Design review of a nanobody against an Oxalobacteraceae carrier domain-containing protein

Target, the carrier domain-containing protein: MSDFNNRAALEQKIADILRKLLMIEDDIVLDVKADLVGQIGLDSIEAFDAVATLHEILGESIPTTFNPKASNSIDLLSTYIFQQFGDTGVGKILAVDIDELNMADADDSL

Starting nanobody, numbered sequentially along the chain: QVQLVESGGGLVQAGGSLRLSCAASGSISSFNSVGWYRQAPGKERELVAAILIKGGSIYYADSVKGRFTISRDNAKNTVYLQMNSLKPEDTAVYYCAAFNLRTRRRYWGQGTQVTVSS

Predicted complex (target, then binder):
């Protein structure tokens, strides 16, 4: 499995995951290189939750050395996934069925 | 319906410790995460620590790593921030927030002042 073919697919899959998790409308285009704060108003807690979701998909713990700047863009997240987990981790993320993503169906009755 | 109430702030000398509490009126298990933010005069509010409720993953800002510890007590619906080795630059109003990722809704407490004198 070639890294070149998987990089673009990984970037699109991460975008699809973010869109599903944050309920982003289909007509909003997510630029993989642009800052997520500027594009969708992603803040630090949302970035943390997205990273935690990706690690849940991987079956891995977030490393204690995790650099939060890796969540600044889809491009940086993709680089992190390739570097930290290699082709195996990329394959796990690519295999995610977006429609079956476990949405925290927290009734916000709080 | 839901309310978050911070407590434990105060005045402390540098090197001292404080323990902040964030008590929820309902179950925190219905949120994705709970975080502690701080806002110093003239600065933007920043996330200093967070805990993912389901999996227990924890985040710390670099400025507080090794000095602050976030934890929770599910029986009391409370999240804590233990702050050790406090520095004057830790002076801020500290806020807790509970976060629902799906709705992008946040529930904020009123804030508690922490002042660290040199």
């Amino acid at each position: 499995m070639s890294d070149f073919n998987n990089r673009a697919a990984l970037e699109q899959k991460i975008a699809d995951i973010l869109r599903k998790l944050l309920m982003i409308e289909d007509d909003i285009v997510l630029d993989v290189k642009a800052d997520l704060v500027g594009q969708i108003g992603l803040d630090s807690i949302e970035a943390f939750d997205a990273v935690a979701t990706l690690h849940e998909i991987l079956g891995e713990s977030i490393p204690t050395t995790f650099n939060p700047k890796a969540s600044n863009s889809i491009d940086l997240l993709s680089t992190y996934i390739f570097q930290q987990f290699g082709d195996t981790g990329v394959g796990k993320i690519l295999a995610v069925d977006i429609d079956e993503l476990n949405m925290a169906d927290a009734d916000d009755s709080l | 319906q839901v309310q978050l109430v911070e407590s434990g702030g105060g005045l402390v000398q540098a090197g001292g410790s404080l323990r902040l509490s964030c008590a929820a009126s309902g179950s925190i298990s219905s949120f994705n995460s709970v975080g502690w933010y701080r806002q110093a005069p003239g600065k933007e509010r920043e996330l200093v620590a967070a805990i993912l409720i389901k999996g227990g993953s924890i985040y710390y800002a670099d400025s507080v790593k090794g000095r602050f510890t976030i934890s929770r007590d599910n029986a009391k619906n409370t999240v804590y921030l233990q702050m050790n080795s406090l520095k004057p630059e830790d002076t801020a109003v500290y806020y807790c927030a509970a976060f629902n990722l799906r709705t992008r809704r946040r529930y904020w407490g009123q804030g508690t002042q922490v002042t660290v004198s040199s």

All structures and outcomes here were computed, and none was tested by experiment.

In silico, the first variant, S57→H with Y107→W, left affinity about unchanged. In CDR2, H57 traded serine's contact with target F48 for packing on A52, H55, E56 and I62 and hydrogen bonding to E56. In CDR3, W107 lost tyrosine's hydrogen bond to target D108. Gains and losses may have cancelled, and the starting design remained the template, the best so far.

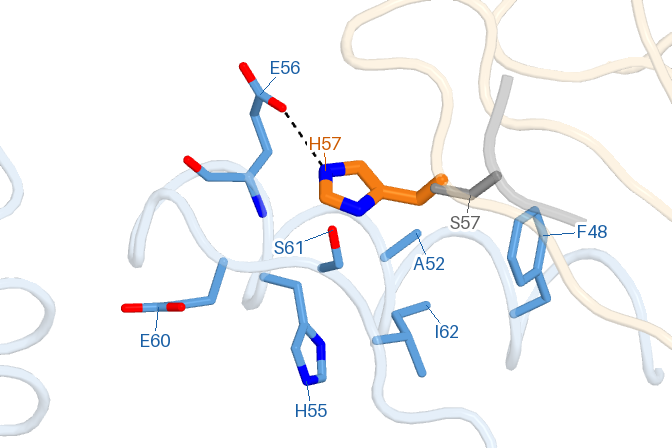
S57→H near target F48, H55, E56 and I62, with the old side chain gray, the new one orange and target residues blue. These views use one predicted model apiece and draw its polar contacts as dashes; a bond that most other predictions lack is treated as absent in the text.

With G26→R in CDR1 and S57→F and Y59→Q in CDR2, predicted affinity was far lower. Binder S57 and Y59 had both rested against target F48, while G26 only grazed L110. The variant could not be placed reliably on the target, so no contacts explained the loss.

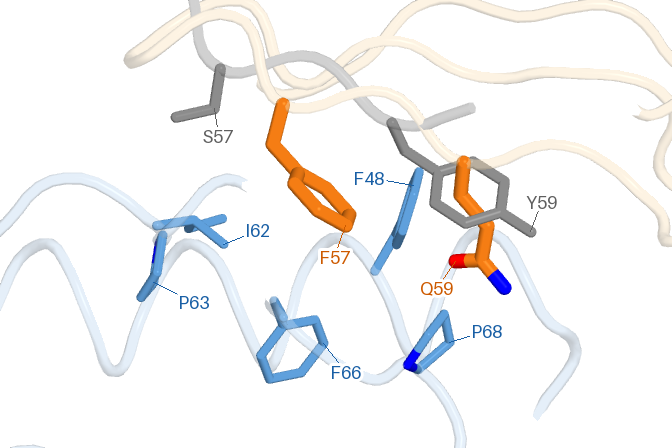
S57→F and Y59→Q with target F48, I62 and P68.

The CDR3 replacements L101→R and R106→H brought a large predicted gain. L101 had lain against target L21, L22, E46 and D49. Arginine kept L21 and added salt bridges to D49 and D105 and a hydrogen bond to T53, plausibly a better match for this acidic surface. H106 exchanged salt bridges for packing on target D43 and E46 and a hydrogen bond to D43. The pose shifted, bringing framework Y37 onto target S44 and I45. This variant became the template.

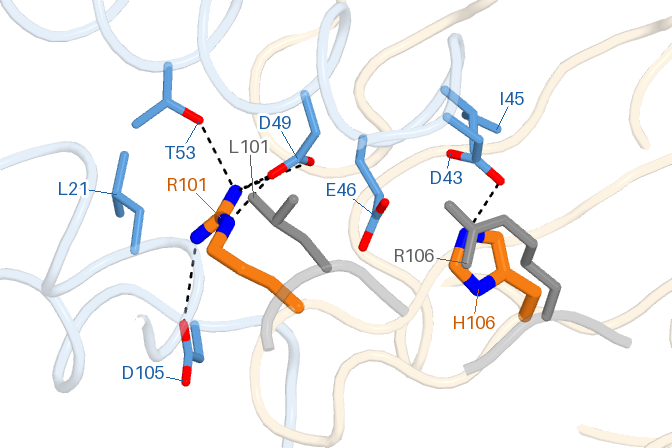
L101→R and R106→H with target D43, E46, D49, T53 and D105.

For G55→L in CDR2 with R102→K in CDR3, the computed verdict was weaker binding. Both positions had been marginal at the interface. L55 now leaned on target E56 and K102 paired with D108, but binder R101 lost its salt bridge to D105, which may have offset the additions.

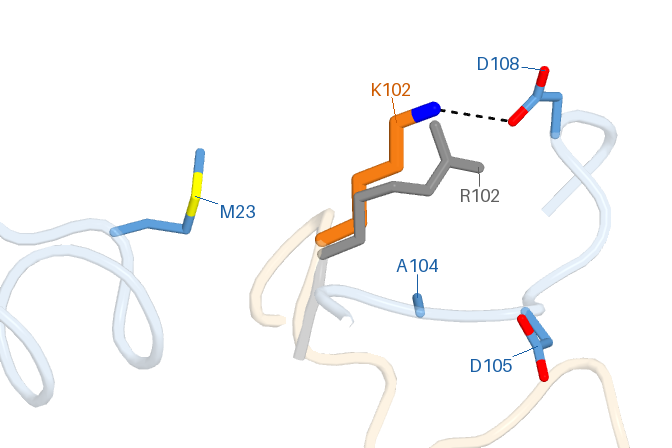
R102→K with target M23, D105 and D108.

The prediction for G35→R in CDR1 with G56→L in CDR2 was a steep drop in binding. The glycines had only brushed target I45 and E56. R35 formed a salt bridge with target D43, and L56 packed on E56 and hydrogen-bonded through its backbone to D49, but in a different pose. The original arrangement probably lacked room for one or both side chains.

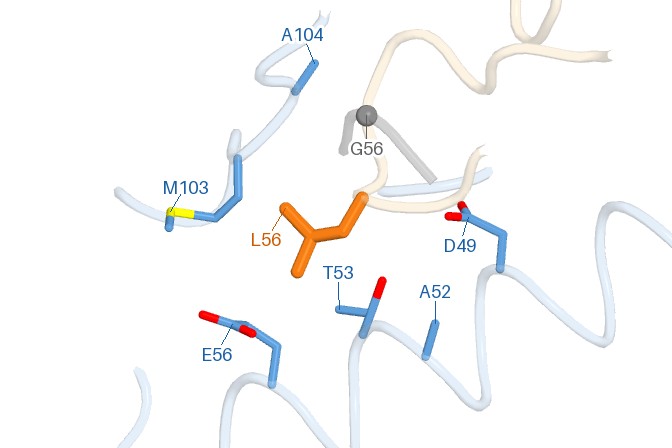
G56→L near target D49 and E56, with the old binder laid onto the new pose.

In silico, S33→G in CDR1 with R102→K and R104→F in CDR3 lowered affinity sharply. G33 gave up serine's hydrogen bond to target D49 and nearly all its packing on I45, F48 and D49. F104 reached target L22 and M23 but could not replace arginine's salt bridge with E46. Binder Y37 also left S44 and I45, and K102's new pairing with target D105 apparently did not compensate.

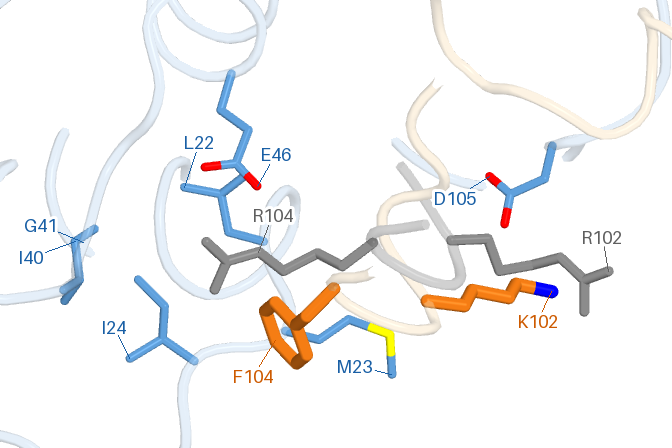
R104→F and R102→K with target L22, M23, E46 and D105.

The R104→A and H106→F variant had lower predicted affinity than the template. A104 made no lasting contact, and F106 packed on target D43, I45 and E46 without histidine's hydrogen bond to D43. Both replacements removed polar partners from acidic residues, a likely cost.

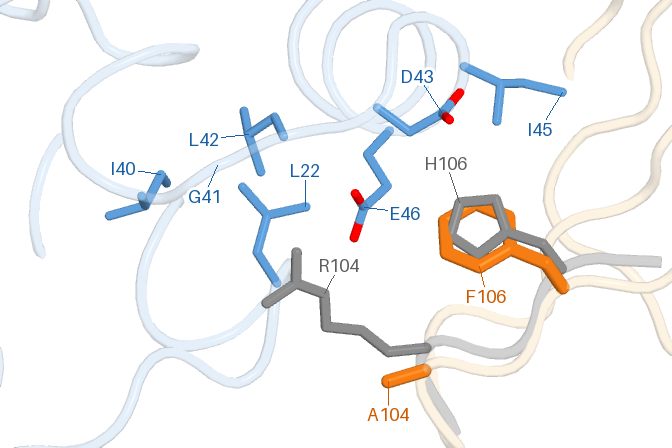
H106→F and R104→A with target D43, I45 and E46.

Together, I51→L, L52→I and S57→G in CDR2 produced a computed loss. Binder position 51 had hardly engaged the target. I52 kept target F48 and A52 but lost E56, while G57 lost serine's hydrogen bond to E56 and packing on A52. The loop's hold on this helix seemed to loosen, and binder S33 also lost its hydrogen bond to D49.

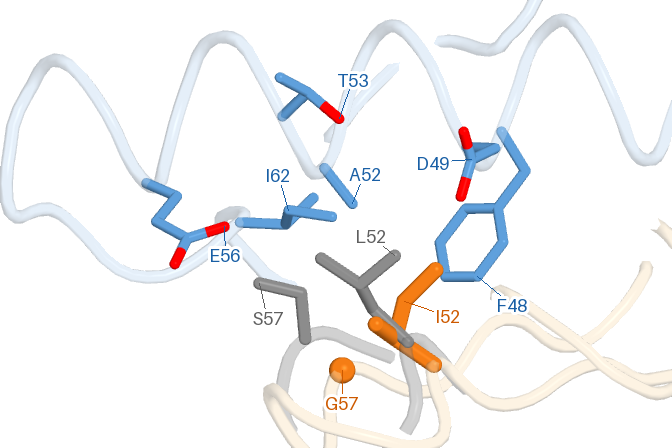
L52→I and S57→G with target F48, A52 and E56.

For G55→T with H106→S, the modelled verdict was much weaker binding. T55 found no stable partner. S106 still hydrogen-bonded to target D43 but lacked histidine's packing on D43 and E46. The pose shifted and binder S33 came away from target I45, F48 and D49, which may have mattered more than either local change.

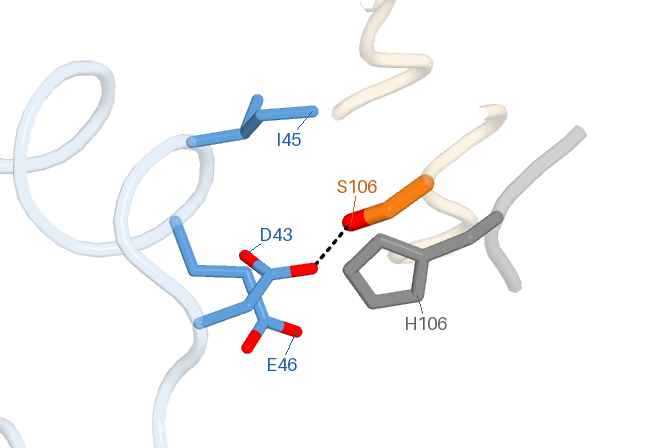
H106→S with target D43, I45 and E46.

The prediction for S33→A, L52→A and S57→N was stronger binding. Binder A33 stayed on target I45 and F48 without the bond to D49, and binder A52 retained only F48. N57 moved from target A52 and E56 to S61 and I62, hydrogen-bonding to the I62 backbone. The smaller residues may have let the binder settle, since its F99 and R104 gained target L22 and R104 bonded to the I40 backbone. Although R101 lost its bridge to D105, this variant became the template.

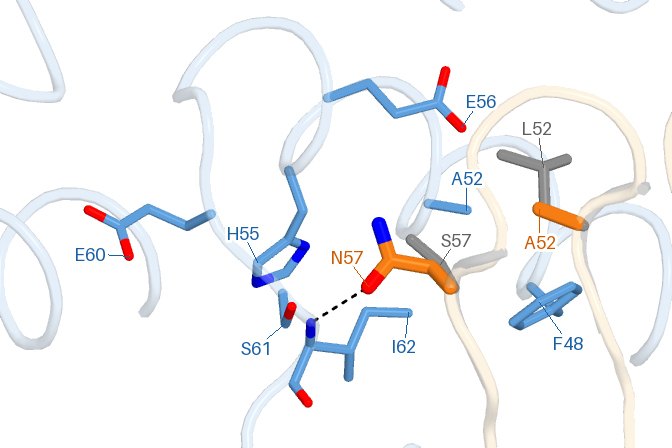
S57→N and L52→A with target F48, S61 and I62.

In silico, G55→T, F99→L and H106→N left affinity roughly level, and the template stayed. T55 rested on target E56. In CDR3, L99 kept phenylalanine's contacts with target I45, E46 and D49 but not L22, and N106 kept the hydrogen bond to D43 without histidine's packing. The retained contacts apparently sufficed in this combination.

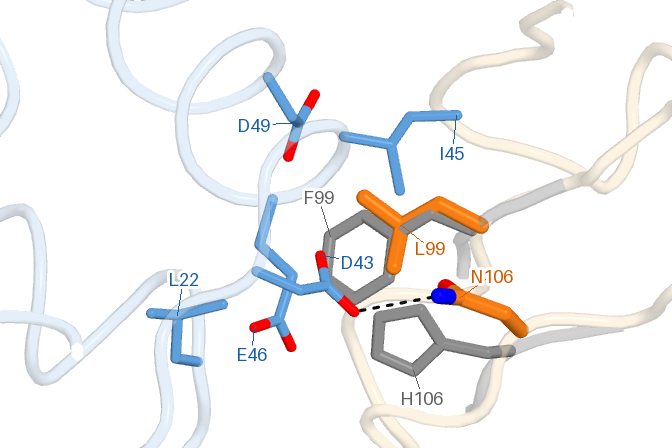
F99→L and H106→N with target L22, D43, I45 and E46.

With N100→R and T103→L in CDR3, predicted affinity was higher, and the variant became the template. N100 had grazed target L110, and R100 merely grazed A104 and D107. L103 brushed target M23, where threonine had no steady partner. These contacts did not explain the gain, though added positive charge might suit the target's acidic tail.

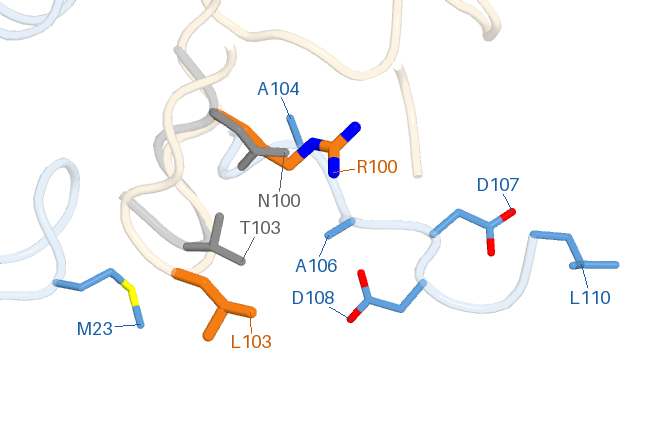
N100→R and T103→L with target M23, A104 and D107.

The combination of V34→I in CDR1, A52→V and F99→Y gave a predicted loss. I34, like valine, scarcely met target I45. V52 added contact with target A52, but Y99 lost L22, and binder A33 and A50 came off F48. The extra bulk may have disturbed a close fit.

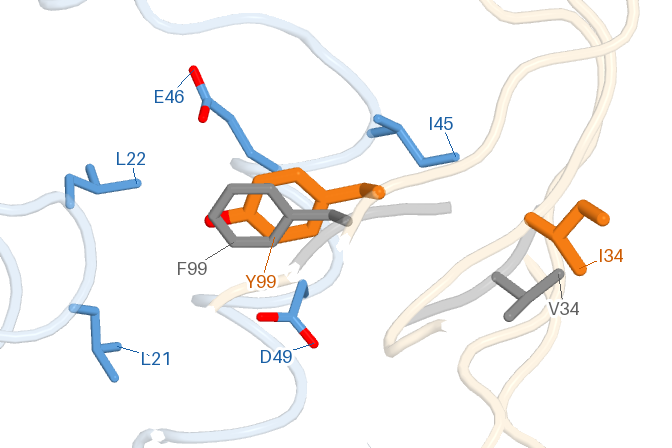
F99→Y and V34→I with target L22, I45, E46 and D49.

For F99→Y with R104→N, the computed verdict was weaker binding. Y99 again lost target L22. Short, neutral N104 only skimmed L22 and E46, giving up arginine's salt bridge to E46 and hydrogen bonds to the target backbone at I40 and G41. Both reach and charge probably mattered there.

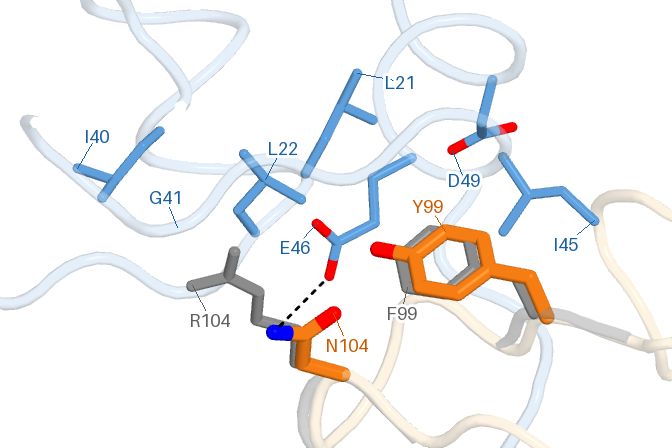
F99→Y and R104→N with target L22, I40, G41 and E46.

The prediction for F99→W, R101→N and R105→H was a large fall in binding. W99 kept phenylalanine's partners, and neither residue at binder position 105 held a contact. N101 still packed on target L21 and M103 and bonded to the A104 backbone, but lost the D49 salt bridge and the hydrogen bonds to T53 and N102. That was the likeliest cause, though it was not isolated.

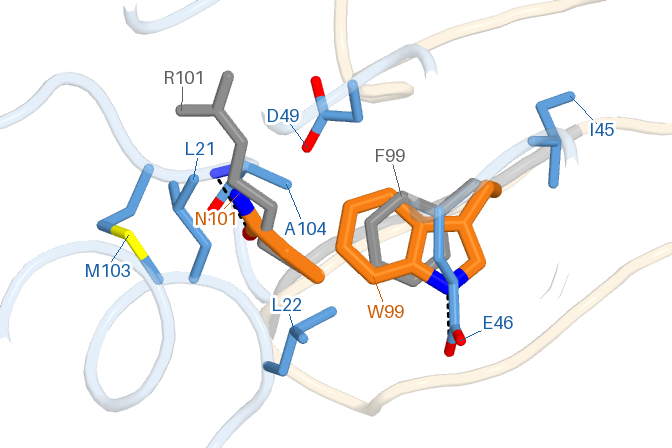
R101→N and F99→W with target L21, D49, M103 and A104.

In silico, R101→A with R104→V reduced affinity greatly. A101 kept only target L21, and V104 had no lasting partner. The arginines' salt bridges to target D49 and E46 disappeared along with their hydrogen bonds, suggesting that small hydrophobic residues could not serve this acidic patch.

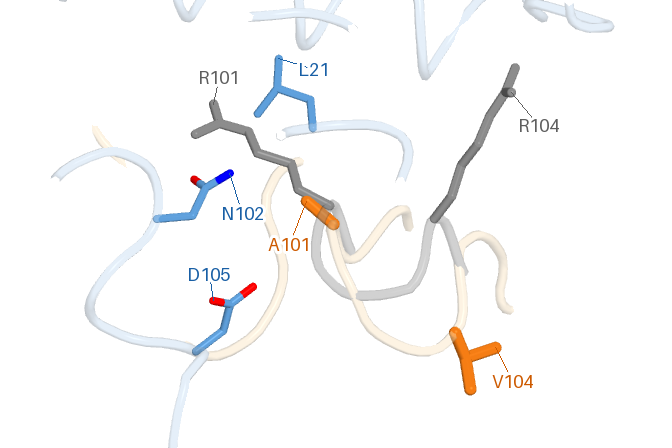
R104→V and R101→A with target L21, N102 and D105, the old binder laid onto the new pose.

The I51→D and F99→R variant had lower predicted affinity than the template. R99 lost target L22 but gained salt bridges with E46 and D49 and a hydrogen bond to the L21 backbone. D51, like isoleucine, only grazed target F48, and binder N57 lost its bond to the E60 backbone. The new salt bridges may have been outweighed by putting a charge at position 51, normally part of a nanobody's core.

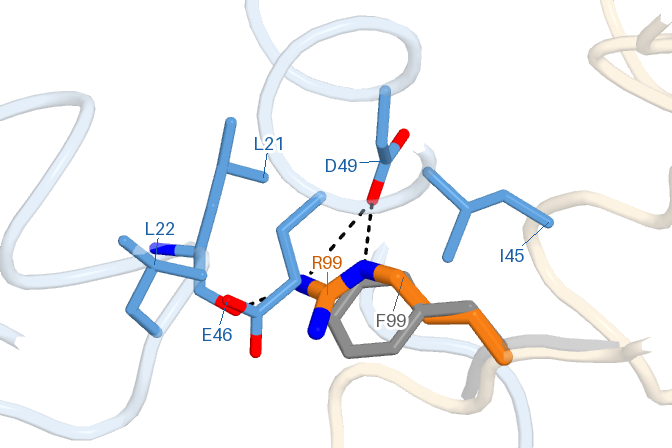
F99→R with target L21, L22, E46 and D49.

The best design carried S33→A, L52→A, S57→N, N100→R, L101→R, T103→L and R106→H. It had a confidently modelled interface and was predicted to bind far better than the start.

Final sequence: QVQLVESGGGLVQAGGSLRLSCAASGSISSFNAVGWYRQAPGKERELVAAIAIKGGNIYYADSVKGRFTISRDNAKNTVYLQMNSLKPEDTAVYYCAAFRRRLRRHYWGQGTQVTVSS

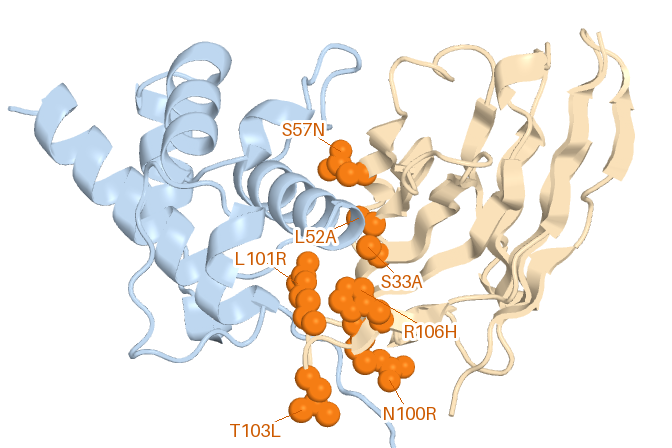
The whole final complex, with the target pale blue, the binder pale orange and the side chains that differ from the start as orange spheres.

The predictions favored a binder that met the target's acidic residues with long, positive side chains in CDR3: R101 for D49 and T53, and R104 for E46 and the backbone of I40 and G41. Beside them, binder position 106 suited a hydrogen-bonding partner for target D43, histidine or perhaps asparagine, and position 99 suited phenylalanine or perhaps leucine against target I45. Around target I45 and F48, the favored surface combined small alanines at binder positions 33, 50 and 52 with framework Y37 and CDR2 Y59, while N57 bonded to the target backbone at E60 and I62. Binder R100 and L103 were favored as a pair despite little contact.

The predictions argued against removing the binder's arginine at 101 or 104, putting bulky residues in place of G35 and G56, stripping position 33 or 57 to glycine, placing tyrosine at 99 or charging position 51. Extra salt bridges alone did not ensure a predicted gain. Every variant combined replacements, so these preferences remained inferences about individual positions.